# Reading a nanobody interface on an EF-hand protein, one step at a time

Target, an EF-hand domain-containing protein from Bilateria (possibly one domain of it): AEIAVAEFHKKIKEAFEVFDHESNNTVDVREVGTIIRSLGCCPSEGELHDLIAEVEEEEPTGYIRFEKFLPVMTEVLLERRYRPIPEDILLRAFEVLDPAKRGFLSKDELIKYMTEEGEPFSQEEMEEMLSAAIDPESNSVLYKDYITMMVIDEN
Starting nanobody (VHH), 123 residues: QVQLVESGGGLVQAGGSLRLSCAASGATLSGGIMTWFRQAPGKEREFVAAVKLSSGSTTYLPSVKGRFTISRDNAKNTVYLQMSSLKPEDTAVYYCGGLRSIRALFTGGEFYWGQGTQVTVSS

Backbone model:
Amino acid sequence: AEIAVAEFHKKIKEAFEVFDHESNNTVDVREVGTIIRSLGCCPSEGELHDLIAEVEEEEPTGYIRFEKFLPVMTEVLLERRYRPIPEDILLRAFEVLDPAKRGFLSKDELIKYMTEEGEPFSQEEMEEMLSAAIDPESNSVLYKDYITMMVIDEN
Amino acid sequence: QVQLVESGGGLVQAGGSLRLSCAASGATLSGGIMTWFRQAPGKEREFVAAVKLSSGSTTYLPSVKGRFTISRDNAKNTVYLQMSSLKPEDTAVYYCGGLRSIRALFTGGEFYWGQGTQVTVSS
């Protein structure tokens, strides 16, 4: 437990420092999602916003202090919150969306699923997702490659 | 808080049938994907079947295809696994699990997991 906490503190500090451009133990709030993902977490947009609210100053400044970030993120890592969905589970879920098992979903199919199901994506969410997931040569998400590239294995 | 509760397991002779249920509470999962897994003692977790709740599209573990049918009742927020032609190798604890929405595949989120129900198939 103590060893795990020390390792998490080191990882969190290293990830945070990459974005501490002013060398004052703060990062722009807009970088928080990137920092969290570099630590192996995959929060939804709503979960990310909740996390940011937890680590922000009572009166938000646009920056996040390391001293507020560290204890929250240590607990996130210890409790394994926002862990990526296991790779085999993701594969089978994509195969449900691709009954012919072609190994891909076209951009149009992806947009259709994202706009017809549950809560609609905002324009920003859709653009971010498409930028990350679509292979530009095929104009499709090659989901086996996507799963491998974007999912961090469980220990 | 989403909770998944499995039921319908039991002891059955080889060749017999059982129907498992997975009832969800705490949120409507109609936009998600629900999955059955199983785990026998000393073995790794094994995927069994999945269904997209909005469309009914399914996929199956090859060794159960044709014997097991996954289905849904969205009004009851419940997913079923109809198992027939059961074999001793189907003996396991059966778990349901699920993704609340398709967006979880891309944006992250929690995978919800039930406590399991025991299925024992005797020779």

Numbering runs sequentially along each chain, so the nanobody positions are not Kabat or IMGT numbers. Every structure, contact and ranking below was inferred from predicted models, and nothing was measured.

## The site

EF-hands are helix-loop-helix units, many of which bind calcium. The surface used here was a greasy groove with an acidic rim. On the target, I89, A93, F94, V96 and L97 lined one helix, while L110, Y113, M114, M129, A133 and Y146 supplied more nonpolar surface. D88, E117, E119 and E125 brought negative charge.

In the starting model, the nanobody's CDR3 did most of the work. Its F106 sat among F94, L110, M114, M129, A133 and Y146 of the target, I102 met L97 and M114, and L99 and F111 both touched I85. Binder R103 formed a salt bridge with E125. From CDR2, K52 lay across V96, L97 and Y113 and paired with E117. Framework residues F37, R45 and F47 met I89, D88 and R92.

## CDR1 and CDR2 along the V96 helix

Step 1 combined I33Y in CDR1 with T59Y in CDR2. The pair was inferior by the score, so the working design remained the starting one. I33 had rested on the target's A93, whereas Y33 sat against V96 instead. Y59 kept the V96 contact that T59 already had, and K52 lost its touch on Y113. Tyrosine is larger and more polar than isoleucine, which may suit the small nonpolar space by A93 poorly, though the two mutations were not separated.

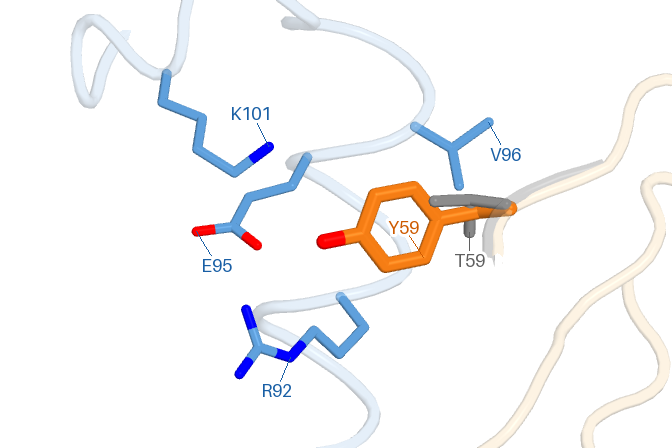
T59Y with target residues R92, E95, V96 and K101; the old side chain is gray, the new one orange and the target's residues blue. The close-ups each come from a single predicted structure, whose polar contacts are dashed; a bond that most other predictions lack is treated as absent in the text.

## CDR3 from T107 to G109

Step 2 paired S54R in CDR2 with T107Y in CDR3, and was expected to reduce affinity relative to the working design, which was kept. S54 had hydrogen-bonded to the target's E117, but R54 only grazed E117 and G118, with no salt bridge modelled. Y107 gained contact with E125, where T107 had made only a faint touch on F121. Nearby, I102 let go of L97 and M114. The contacts don't settle which change mattered.

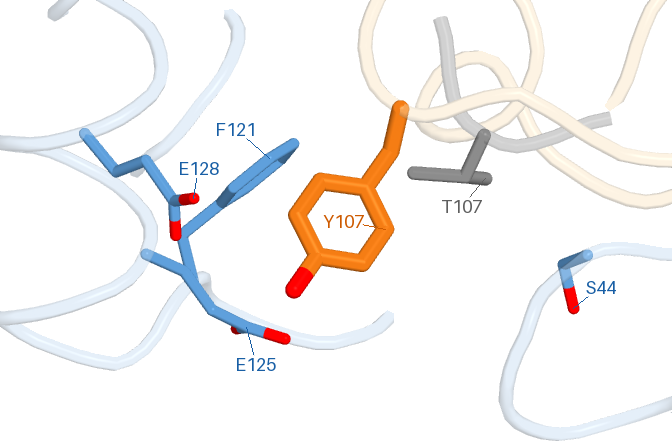
T107Y with target residues S44, F121, E125 and E128.

Step 3 tried T107G and G109S, both in CDR3. The score was essentially unchanged, and the working design stayed in place. G107 had almost no contact, as T107 had before it. S109 was more active: it touched C42 and Y82 and hydrogen-bonded to E47 of the target, where G109 had only brushed past. Meanwhile F106 lost M114 and its backbone hydrogen bond to Y146. Gains at one end of the loop may have been offset by losses at the other.

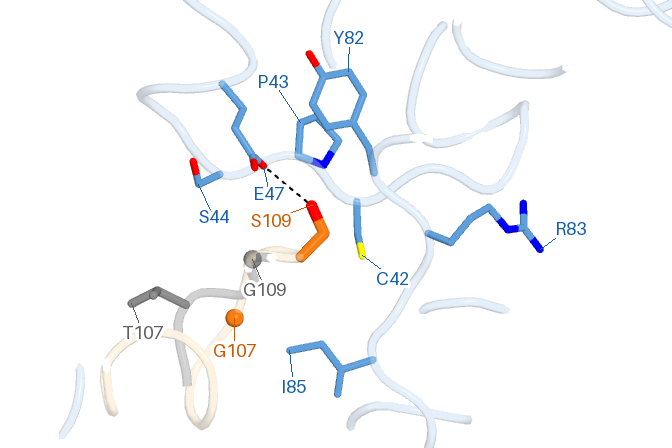
G109S and T107G with target residues C42, P43, S44, E47, Y82, R83 and I85.

Step 4 put G108I and G109K side by side in the same loop. Predicted affinity was about level with the working design, which was not replaced. G108 had made no steady contact, while I108 reached L90, M150 and E154 and formed a backbone-to-backbone hydrogen bond with I85. K109 gained a salt bridge with the target's E47, as opposite charges would allow. Yet L99 came away from I85 and I102 from L97, so the new contacts may simply have been paid for elsewhere.

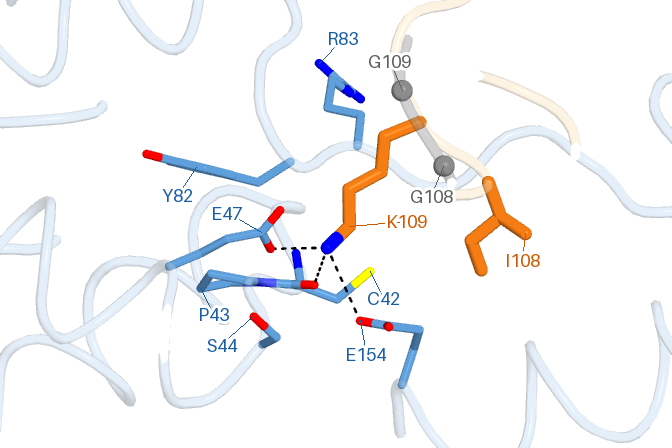
G109K and G108I with target residues C42, P43, S44, E47, Y82, R83 and E154.

## K52 and F106

Step 5 joined A50Y and K52E, both in CDR2. It was far inferior by the score, and the working design was retained. A50 had merely skimmed V96, but K52 had lain on V96, L97 and Y113 and formed a salt bridge with E117. The model could not place the variant reliably, so its new contacts cannot be read. Swapping a positive charge for a negative one beside E117 is a plausible cause, although A50Y was never tested alone.

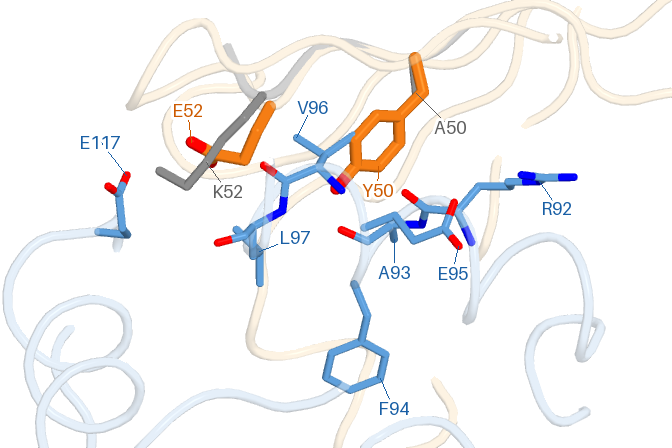
K52E and A50Y with target residues R92, A93, F94, E95, V96, L97 and E117.

Step 6 brought together A104I and F106R in CDR3. Predicted affinity fell by a large margin, leaving the working design untouched. A104 had been a light neighbor of I85. F106 had been the most heavily engaged residue in the loop, surrounded by F94, L110, M114, M129, A133 and Y146 of the target. Once more the variant had no dependable placement. A charged arginine among mostly nonpolar side chains is the likelier problem, but the pair leaves that unproven.

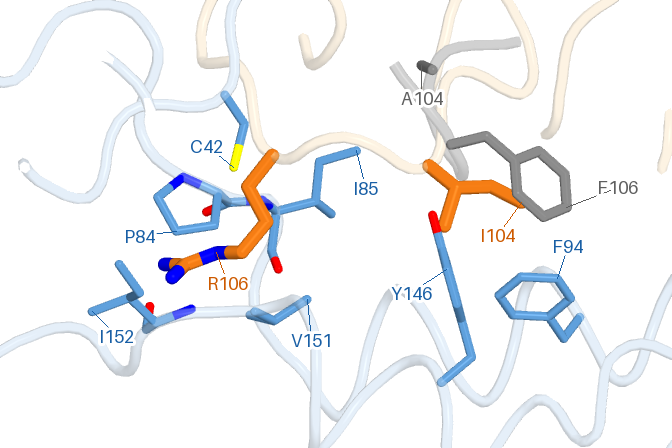
F106R and A104I with target residues C42, P84, I85, F94, Y146, V151 and I152.

## The ends of CDR3 around I85

Step 7 coupled L99D with F111Y, at opposite ends of CDR3. The result was inferior by the score, and the working design carried on without it. L99 had packed against the target's I85, while D99 hardly met it. Y111 held on to I85 and I89, added P86, and formed a backbone-to-backbone hydrogen bond with R83. Since the tyrosine kept its contacts, the acidic side chain next to nonpolar I85 is the more likely source of the loss.

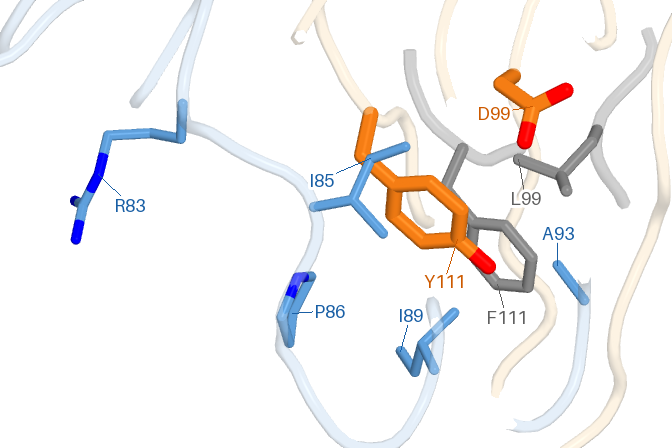
F111Y and L99D with target residues R83, I85, P86, I89 and A93.

Step 8 set L99I alongside T107M. By the score the variant was on a par with the working design, which stayed. I99 touched I85 more weakly than L99 had, while M107 settled against F121 and E125, where T107 had barely reached. F106 lost M114 and its backbone hydrogen bond to Y146. Both new side chains were nonpolar, like the surface around them, which may be why the swap was tolerated.

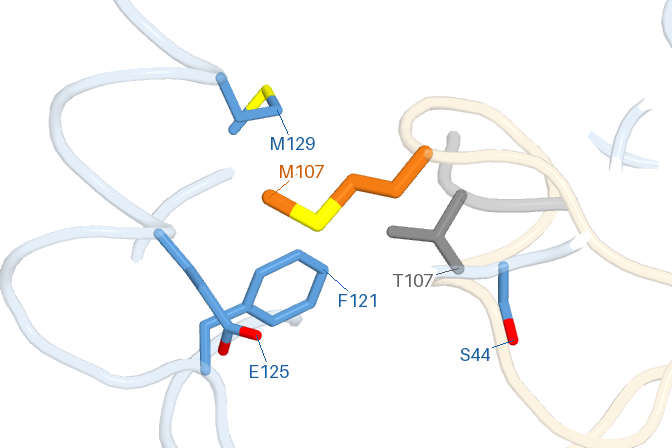
T107M with target residues S44, F121, E125 and M129.

## The CDR2 rim and its CDR3 neighbors

Step 9 introduced A50N and S54Y into CDR2. The pair was expected to reduce affinity, so the working design did not change. N50 hydrogen-bonded through its side chain to the backbone of V96, and Y54 lay against E117 and G118 where S54 had made a hydrogen bond. The whole pose shifted, however, and I33 lost A93, K52 lost Y113 and T59 lost V96. The added bulk at this rim may have pushed the nanobody out of register.

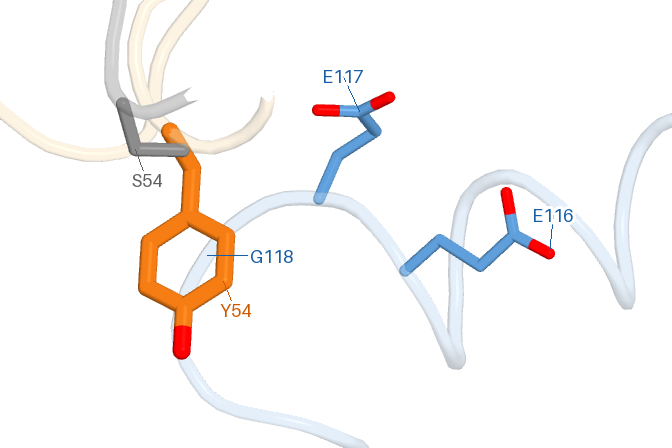
S54Y with target residues E116, E117 and G118.

Step 10 matched S54D in CDR2 with A104I in CDR3. The score barely distinguished it from the working design, which was kept. D54 gave up the hydrogen bond to E117 and placed like charge close to it, something that would normally be unfavorable. I104 skimmed I85 just as A104 had. E110 picked up contacts with R81 and Y82, but nothing in the model clearly explains why the charge clash cost so little.

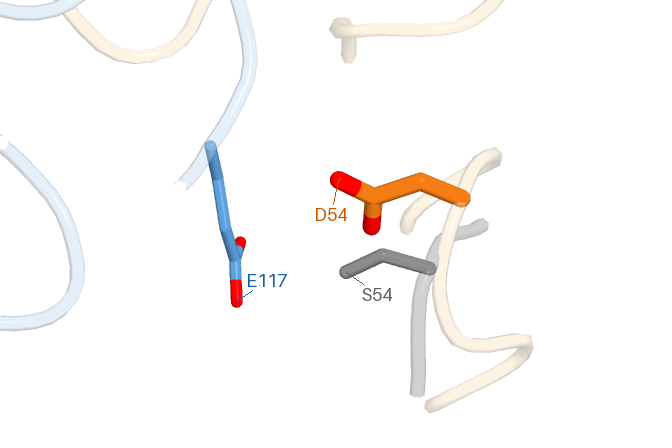
S54D with target residue E117.

Step 11 united V51A in CDR2 with F106I in CDR3. Predicted affinity stayed roughly where it was, as did the working design. V51 had no steady contact to lose. I106 gave up F94 and M114 but kept L110, M129, A133 and Y146, along with the backbone hydrogen bond to Y146. Isoleucine is smaller than phenylalanine but still nonpolar, which fits this greasy pocket.

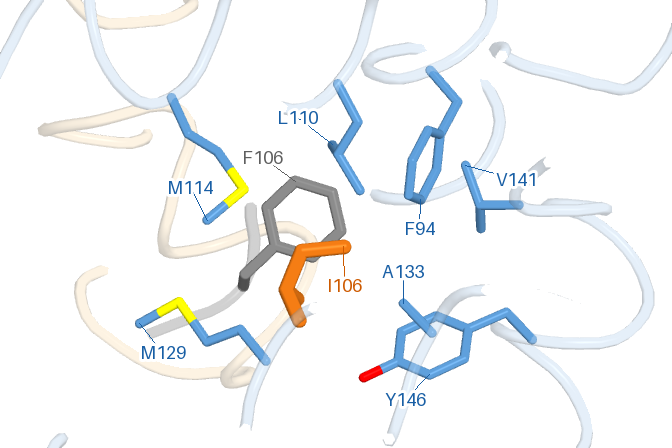
F106I with target residues F94, L110, M114, M129, A133, V141 and Y146.

Step 12 placed G109S next to E110D near the end of CDR3. The two were neutral by the score, and the working design was left alone. S109 grazed C42, S44, E47 and I85 without the firm hydrogen bond to E47 seen in its earlier pairing. D110 sat near E47 as E110 had, acid facing acid. Exchanging one acid for another preserved the charge, so little change is unsurprising.

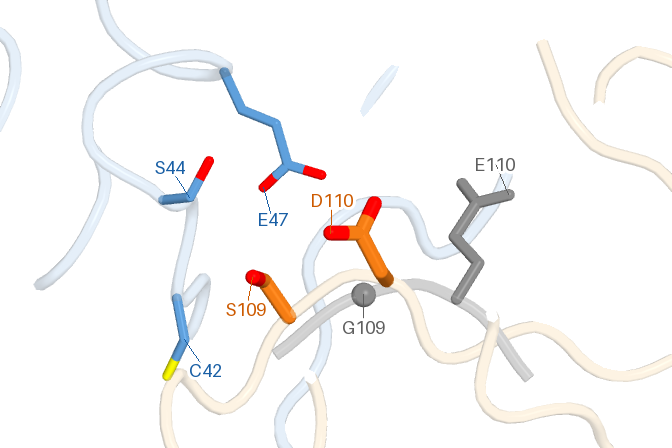
G109S and E110D with target residues C42, S44 and E47.

## I102, F111 and the floor under CDR1

Step 13 linked I102V and F111Y in CDR3. The pair was superior by the score and became the working design. I102 had touched L97 and M114; V102 kept both, added Y113 and E117, and made a backbone hydrogen bond to E117. Y111 stayed on I85 and I89, as F111 had. There were costs, including R103's salt bridge with E125. The fuller contact around V102 may account for the gain, but neither mutation was tested alone.

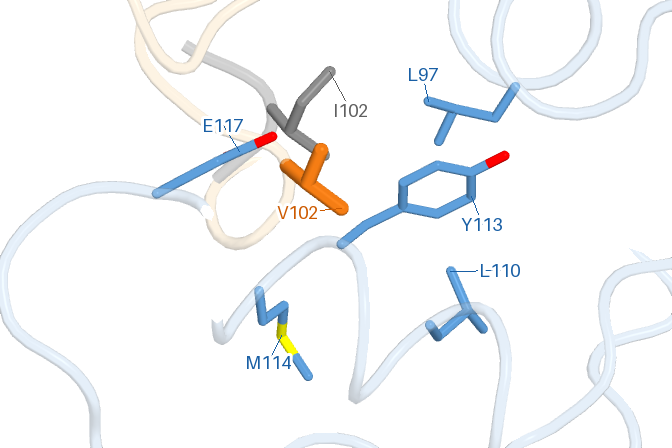
I102V with target residues L97, L110, Y113, M114 and E117.

Step 14 applied G31S and I33V, both in CDR1, to that new working design. The variant was inferior by the score and was not carried forward. S31 grazed E117 just as G31 had. In the updated model I33 reached A93, V96 and L97, but V33 kept only A93. Valine is smaller than isoleucine, so it may have left part of this nonpolar surface uncovered.

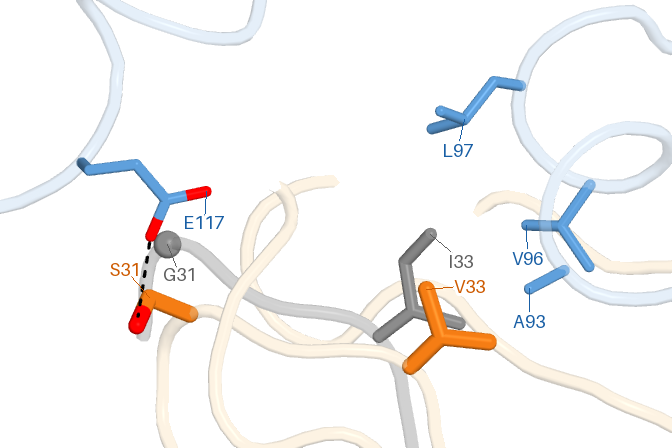
I33V and G31S with target residues A93, V96, L97 and E117.

## L99 and F106 together

Step 15 joined L99F and F106L in CDR3. It was superior by the score and replaced the working design. L99 had only skimmed I85 and A93, whereas F99 packed firmly on I85, L90 and A93. L106 gave up L130, A133 and V141 but took up M114, F121 and M129, and its backbone hydrogen-bonded to Y146. Around them, R100 formed a salt bridge with E119, S101 hydrogen-bonded to E119, and K52 switched from E117 to E116. A larger aromatic at 99 may cover more nonpolar surface, though the credit belongs to the pair.

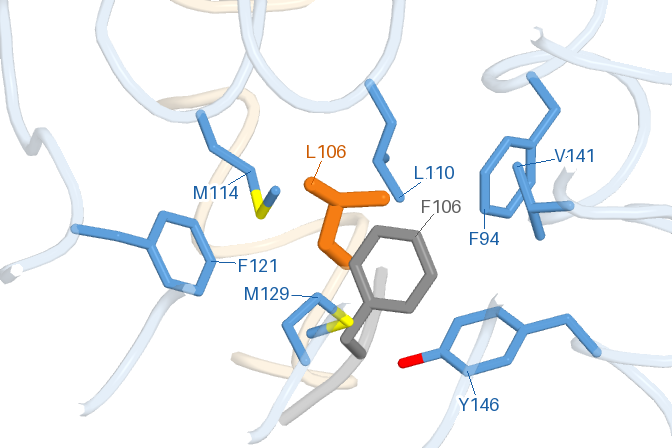
F106L with target residues F94, L110, M114, F121, M129, V141 and Y146.

The final working design carried I102V, F111Y, L99F and F106L, and was expected to enhance affinity by a large margin over the start. Confidence in its modelled interface was moderate.

Final nanobody: QVQLVESGGGLVQAGGSLRLSCAASGATLSGGIMTWFRQAPGKEREFVAAVKLSSGSTTYLPSVKGRFTISRDNAKNTVYLQMSSLKPEDTAVYYCGGFRSVRALLTGGEYYWGQGTQVTVSS

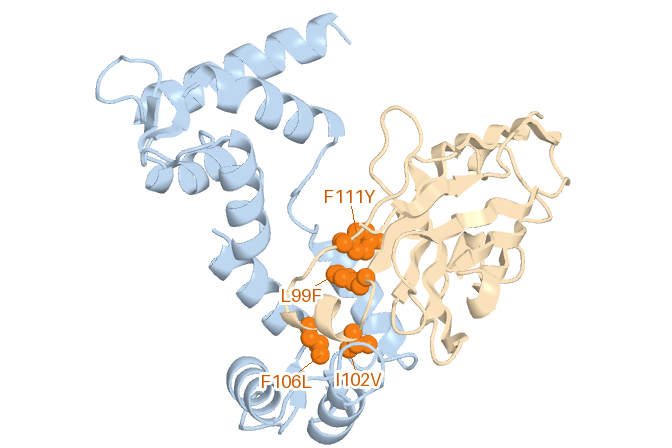
The whole final complex, with the target pale blue, the nanobody pale orange and the side chains that differ from the start shown as orange spheres.

## What this target wants from a binder

The predictions favored nonpolar side chains in the middle of CDR3. Position 106 accepted isoleucine and did well with leucine, while arginine accompanied a collapse. Position 99 followed a similar pattern: isoleucine was neutral, phenylalanine was part of a gain, and aspartate was part of a loss. Valine at 102 and tyrosine at 111 improved the score together, so their shares remain unknown.

In CDR1, I33 looked well sized for A93, V96 and L97, since pairs carrying either tyrosine or valine there ranked lower. In CDR2, a positive charge at 52 suited both the nonpolar helix and the acids E116 and E117, and the pair that reversed it fared very badly. At 54, the pairs with bulky arginine or tyrosine lost ground, while the one with aspartate did not.

Basic residues also matched the acidic rim in the final model, with R45 on D88, R100 on E119 and R103 on E125. These, like framework F37, F47 and W113, were never varied, so their importance is inferred from contacts alone. Positions 107 to 109 were more forgiving, but extra contacts there brought no predicted gain.

For a new design, the predictions favor keeping the center of CDR3 greasy, keeping lysine at 52, and avoiding charge at 99 or 106 and bulk at 54.